Reshaping a minibinder against a Lactobacillaceae RNase H domain

The surface this binder covers is mostly a stretch of beta strands, with hydrophobic side chains in the middle and polar loops around the rim. It belongs to an RNase H type-1 domain-containing protein from Lactobacillaceae, and the 66-residue minibinder lays two helices across it.

Target sequence: MYTLYTDAATQPQTGLSAGGILIIHDHQQTQVKTTLQATTNHQAEFETARIGFERLLAVVTDPAQATVLFYTDSQLVSDSLAKHYAKHYQSLVDALLQAQAPFQLVLTQWVPEKQNQGAHTLANQALHSAEGFK

Starting binder: REESFEEFRERLRELAEEFRDQFAWVREQNREGGSSEEEEEEDERMFWSIMLRLILRFIRRYLRRR

Backbone model:
Amino acid sequence: MYTLYTDAATQPQTGLSAGGILIIHDHQQTQVKTTLQATTNHQAEFETARIGFERLLAVVTDPAQATVLFYTDSQLVSDSLAKHYAKHYQSLVDALLQAQAPFQLVLTQWVPEKQNQGAHTLANQALHSAEGFK
Amino acid sequence: REESFEEFRERLRELAEEFRDQFAWVREQNREGGSSEEEEEEDERMFWSIMLRLILRFIRRYLRRR
């Protein structure tokens, strides 16, 4: 079983975005920080979730027998995955669903921000680093 | 090759136990500042909500393959 947390941070004045990804397996954590192409917070949440599943796929031995518990504090991401539909973000939902497809079972759980602080901290650290390199 | 009912039951039990163990471990990592009774009740509700959904999804997959 693999546990995945994702969160994104966007600087509203510049549109610069970064993502935080936390992978948990066998009582071990893998922390990932990434920059994003997205320029809005909603786009960034979808993009970070997709990258999270892609990074997880790279480390899973047998994804066709793997169960993934995916936590997000984005109601939009959670609702869109449940419905396979997002009015303004359909291409992002489709890409995320495609990234989930290799796994035997994916279960999405919405959580409040205070229960996603690990990924949130990583996202903010990634954003700070990207801003500092400009 | 089809999975037997006994193989399925064992895999489901292993999944449920693995989830319980990992959920508890994650919550313990986050308890360094203590937790309220309300937070513990929310965690218990989330645990059983996830457990039930995992079990049902796993059962549905087994039944669709038969």

The binder's first helix runs past the target's M1, T67, I24 and H27. Its second lies over the target's L69 and Y71 and follows the stretch from Q104 to V111. All structures here are computed, and so is every verdict on whether a change strengthens, weakens or maintains binding. Each variant is built on, and compared with, the best design so far, called the reference. Changes are always to the binder.

The first variant changes L to V at position 15 and R to Q at position 61, and is predicted to leave binding about the same. The shorter valine gives up packing on the target's T67 and only grazes its M1. Glutamine trades packing on the target's Q104 for a hydrogen bond to that residue's backbone. The starting design remains the reference.

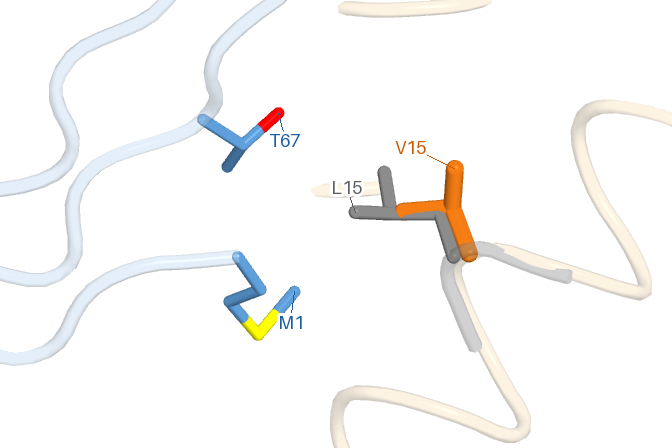
L to V at position 15 near target M1 and T67, with the old side chain gray, the new one orange and target residues blue. Only one of the repeated predictions is pictured each time, with dashes for its possible hydrogen bonds; the discussion ignores those that don't recur across predictions.

Next come E to M at position 18, F to L at position 19 and W to S at position 25. Together they are predicted to diminish binding sharply. The original residues cover the target's M1, L69, I24, H27 and Q29. The variant cannot be placed reliably, so its contacts are unknown, though removing two aromatic side chains plausibly costs much of that cover.

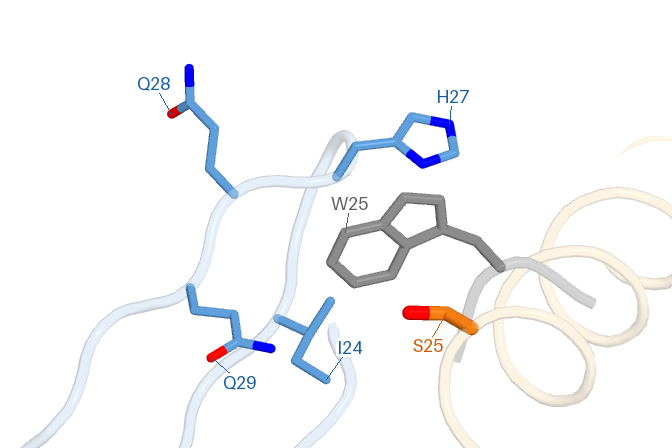
W to S at position 25, with target I24, H27, Q28 and Q29.

Changing A to L at position 16 and Q to E at position 22 is predicted to boost binding. Position 16 has no stable contact either way. The glutamine hydrogen bonds to the target's T3 and I24 backbone, whereas glutamate packs against its I24 and H27 and bonds to both the side chain and backbone of H27. A carboxylate is a good acceptor for such donors, making it the likelier cause, although the changes are not separated. Both carry forward in the new reference.

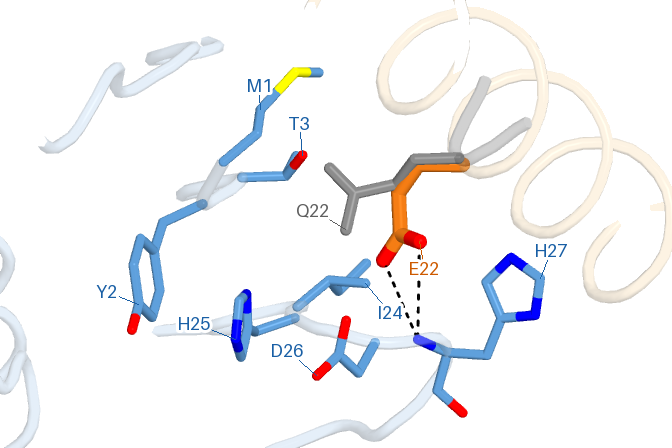
Q to E at position 22, with target M1, T3, I24 and H27.

With D to N at position 21 and D to S at position 43, predicted binding holds steady. Position 21 keeps its backbone hydrogen bond with the target's H27, and position 43 loses only a faint contact with the target's Q115. Neither charge appears essential, and the reference stays.

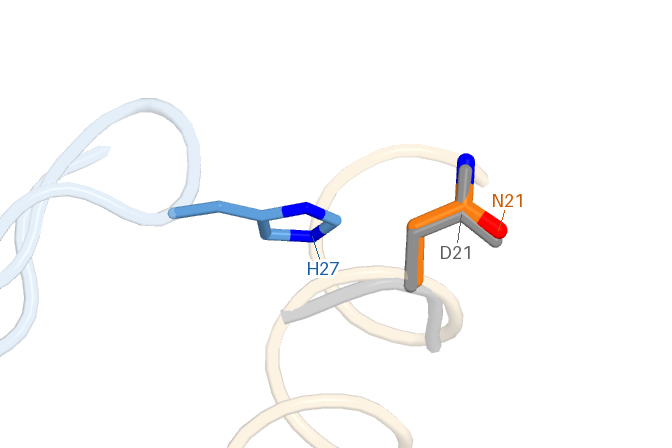
D to N at position 21, beside target H27.

R to K at position 11, paired with E to H at position 42, also makes little predicted difference. Lysine loses the arginine's fleeting contact with the target's Q104, and histidine, much like the glutamate, only brushes the loop around the target's Q115. Neither change is kept.

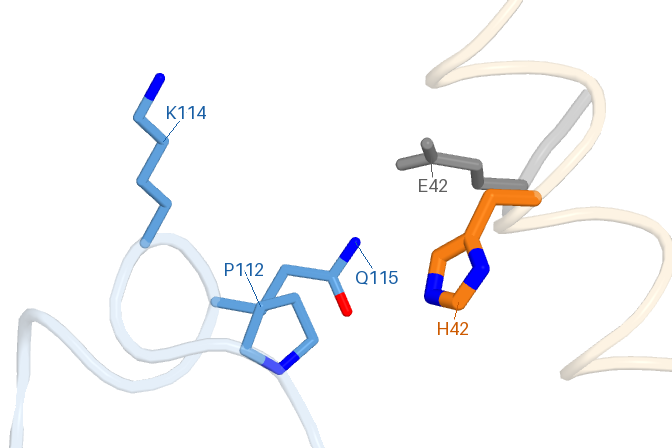
E to H at position 42, near target P112, K114 and Q115.

Another variant combines L to V at position 15, V to I at position 26 and S to K at position 49. The model predicts a boost in binding. Valine 15 keeps the target's T67 but releases its M1, isoleucine 26 packs on the target's I24 as valine did, and lysine 49 just reaches the target's Q109. Binder E18 also no longer sits close to the like-charged target D26. Fuller packing or less repulsion could help, but no single change can be credited. All three enter the reference.

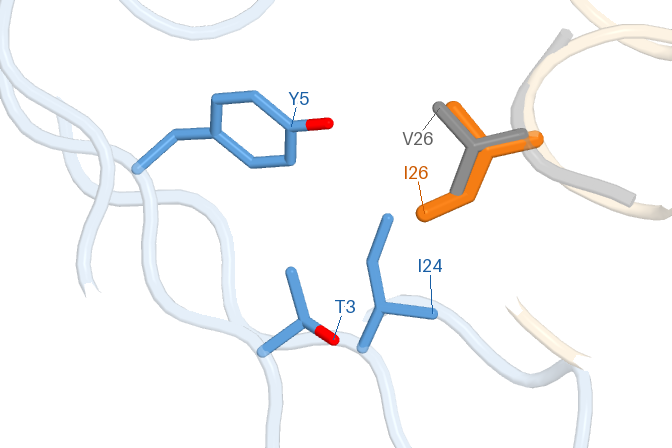
V to I at position 26, with target T3, Y5 and I24.

E to S at position 22 and W to T at position 25 are predicted to diminish binding greatly. Both original residues press on the target's I24 and H27. Serine only skims the target's M1 and T3, and threonine finds no lasting partner, so these short side chains seem to leave the patch uncovered.

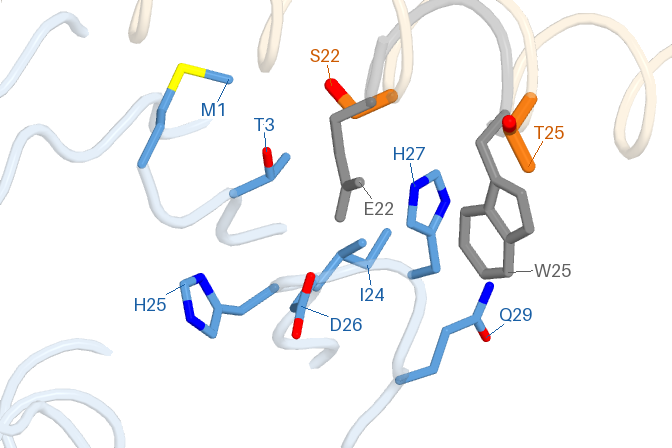
E to S at position 22 and W to T at position 25, with target I24, H27 and Q29.

The next changes are E to L at position 18, E to T at position 22 and E to D at position 39. Predicted binding falls steeply. In the reference, these glutamates hydrogen bond to the target's M1 backbone and H27 and form a salt bridge with its K114. No dependable pose emerges for the variant, so which loss matters most is unclear.

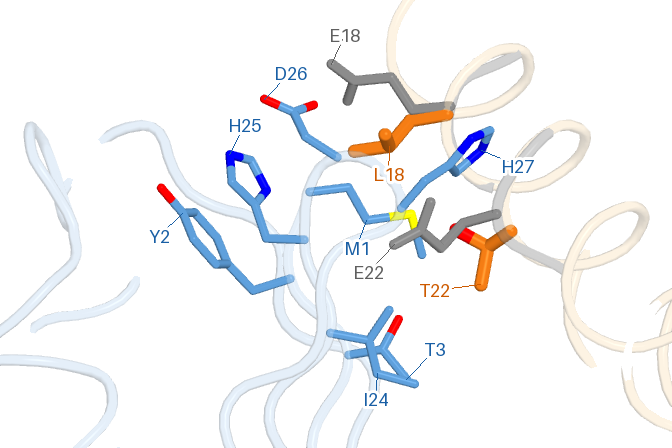
E to T at position 22 and E to L at position 18, laid onto the reference pose, with target M1, I24 and H27.

Combining E to S at position 22, L to V at position 54 and R to Q at position 61 is predicted to diminish binding. Serine again misses the target's H27, and valine scarcely reaches the target's L107, where leucine packs. Glutamine 61 bonds to the target's Q104 backbone, as it did in a neutral variant, so suspicion falls on the other two changes.

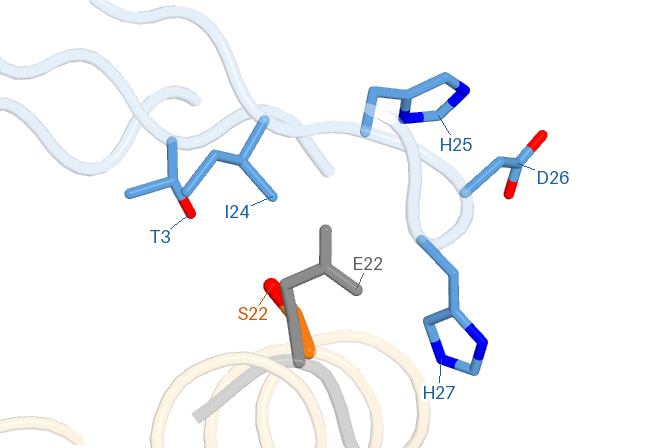
E to S at position 22, with target T3, I24 and H27.

For R to Q at position 11, E to R at position 22 and R to A at position 57, the prediction is a large drop. Glutamine 11 bonds to the target's Q65 in place of the arginine's bond to its backbone. Arginine 22 abandons the target's H27 for its M1, T3, I24 and H25. Alanine 57 still packs on the target's L105 but loses the hydrogen bond to its V106 backbone. The new contacts apparently cannot replace the old.

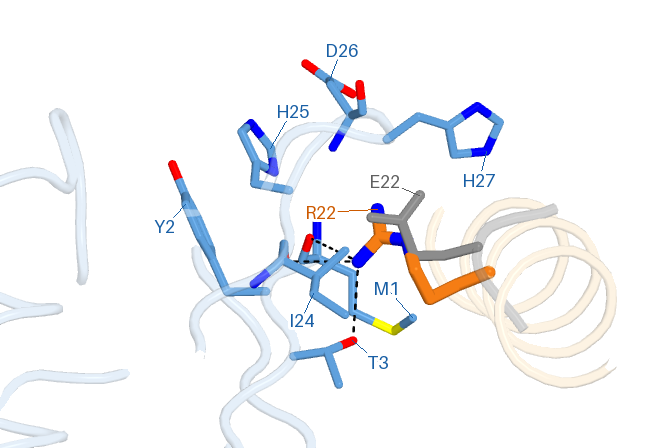
E to R at position 22, with target M1, T3, I24, H25 and H27.

Changing K to H at position 49, I to V at position 50 and R to Q at position 61 is predicted to preserve binding. Histidine turns a glancing contact with the target's Q109 into a hydrogen bond, while valine keeps the target's L69 and Q109 but loses its Y71. Glutamine again bonds to the target's Q104 backbone. Gains and losses may cancel, and the reference is unchanged.

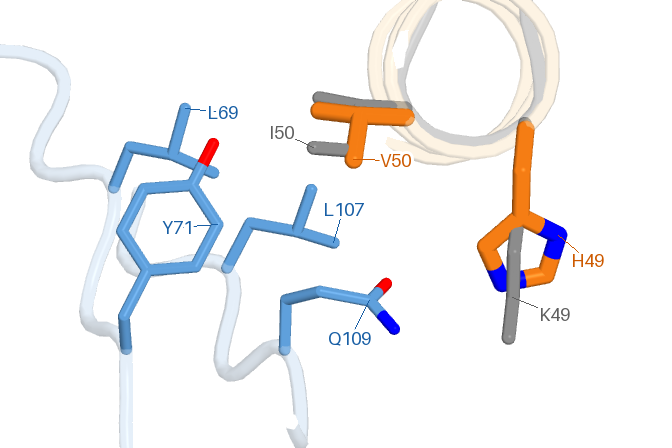
I to V at position 50 and K to H at position 49, with target L69, Y71, L107 and Q109.

R to Q at position 11, E to D at position 18 and E to R at position 22 are expected to diminish binding severely. Glutamine loses the bond to the target's Q65 backbone, while aspartate retains the glutamate's contacts with the target's M1. Arginine 22 again leaves the target's H27, settling by its M1, T3 and I24. A donor probably cannot do the acceptor's job, though both arginine variants also share the change at position 11.

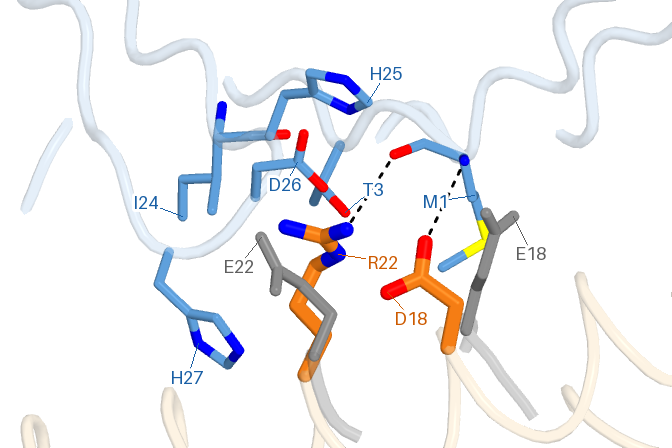
E to R at position 22 and E to D at position 18, with target M1, T3, I24 and H27.

With D to L at position 21, E to Q at position 22 and R to T at position 53, modelled binding is far weaker. Leucine loses the backbone bond with the target's H27, and glutamine leaves H27 for the target's T3 and I24 backbone. Threonine still packs on the target's L107 but lacks the arginine's bonds to its T108 backbone and Q109. Both helices give up polar anchors, which may explain the size of the drop.

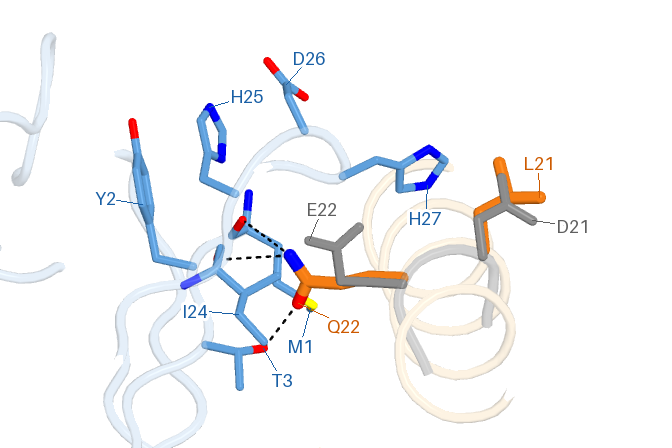
E to Q at position 22 and D to L at position 21, with target T3, I24 and H27.

A variant with E to K at position 18, F to L at position 23 and R to A at position 53 is predicted to diminish binding. Lysine loses the hydrogen bond and most of the contact with the target's M1, and leucine drops a slight contact with its Y71. Alanine packs on the target's L105 and L107 without the arginine's hydrogen bonds. The whole binder shifts, and its E22 and E39 lose their bonds to the side chains of target H27 and K114, so the cause is hard to localize.

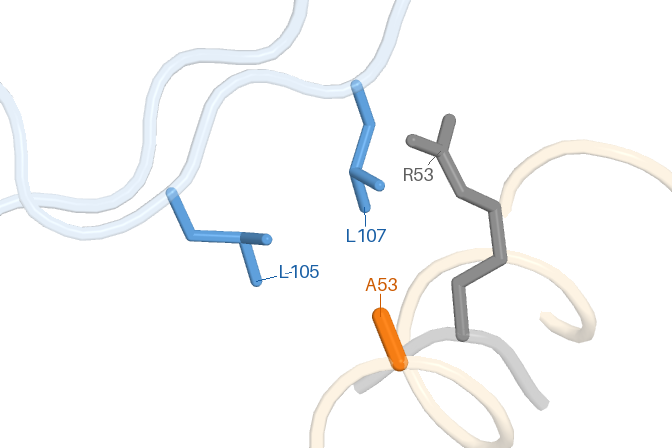
R to A at position 53, with the old binder laid onto the new pose, beside target L105 and L107.

E to Q at position 22, W to Y at position 25 and R to E at position 57 likewise lower predicted binding. Glutamine moves from the target's H27 toward its M1 and T3. Tyrosine loses the target's Q29 but still covers I24 and H27 and bonds to the H27 backbone, suggesting that a smaller ring can do part of tryptophan's work. Glutamate 57 packs on the target's L105 but cannot donate to its V106 backbone.

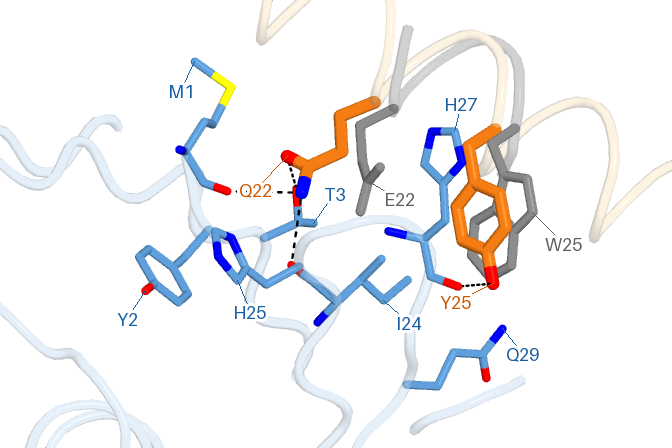
E to Q at position 22 and W to Y at position 25, with target T3, I24, H27 and Q29.

Pairing R to K at position 11 with F to M at position 19 is predicted to diminish binding substantially. Lysine loses the bond to the target's Q65 backbone, while methionine packs on the target's M1 and L69 just as phenylalanine does. Binder E22 also loses its bond to the target's H27 side chain. These contacts hardly account for so large a drop. Lysine 11 was tolerated in an earlier reference, which hints that the rigid ring at position 19 matters.

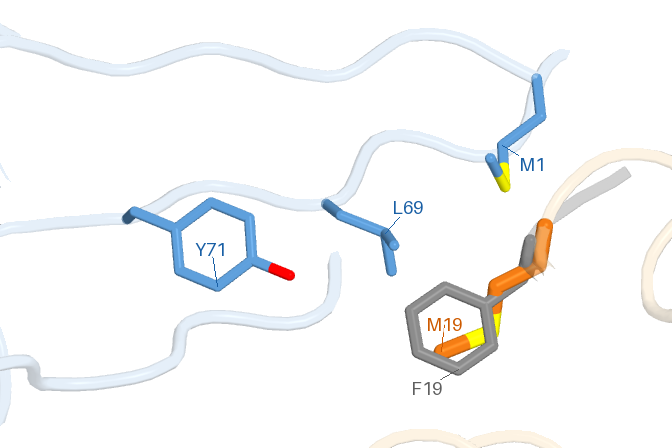
F to M at position 19, with target M1, L69 and Y71.

W to Q at position 25 and E to Y at position 39 bring a large predicted loss. Glutamine leaves the target's I24 and Q29 and only grazes its H27, while tyrosine cannot keep the salt bridge with the target's K114. Binder E22, though unchanged, leaves H27 for the target's T3, suggesting that the tryptophan helps hold this arrangement together.

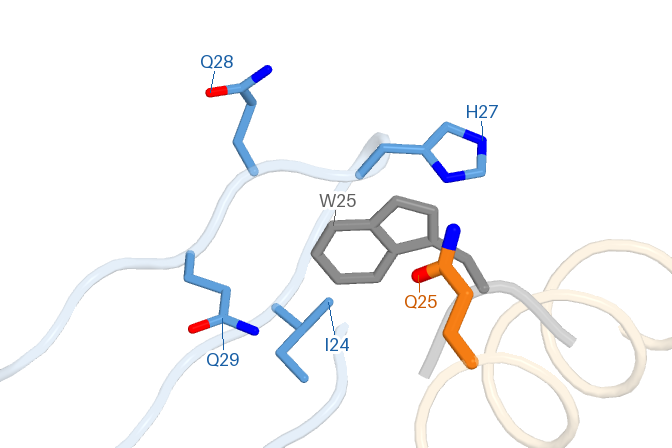
W to Q at position 25, with target I24, H27, Q28 and Q29.

The best design overall carries L to V at position 15, A to L at position 16, Q to E at position 22, V to I at position 26 and S to K at position 49. It is predicted to bind better than the start, with a confidently modelled interface.

Final binder: REESFEEFRERLREVLEEFRDEFAWIREQNREGGSSEEEEEEDERMFWKIMLRLILRFIRRYLRRR

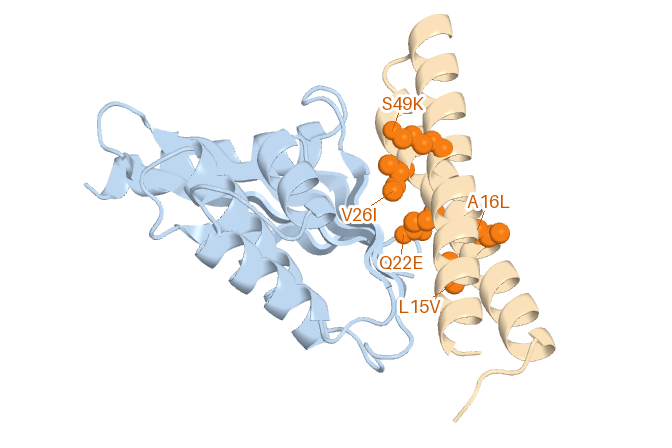
The whole final complex, with the target pale blue, the binder pale orange and the side chains that differ from the start as orange spheres.

Because the changes came in groups, what this target wants has to be inferred. On the binder's first helix, the predictions favor glutamate at position 22 to accept hydrogen bonds from the target's H27, with tryptophan at 25 and isoleucine at 26 covering the target's I24. They also favor phenylalanine at 19 over the target's M1 and L69, and an acidic residue at 18 by the M1 backbone.

On the second helix, they favor aliphatic side chains at positions 50 and 54 against the target's L69 and L107, arginines at 53 and 57 that both pack and donate hydrogen bonds along the strand, and glutamate at 39 facing the target's K114. Binder positions 15, 21, 42, 43, 49 and 61 look more forgiving. The changes to avoid, by these predictions, are replacing the glutamate at 22, putting a small or non-aromatic residue at 19 or 25, and removing the arginines that bond to the target's backbone from positions 53 and 57.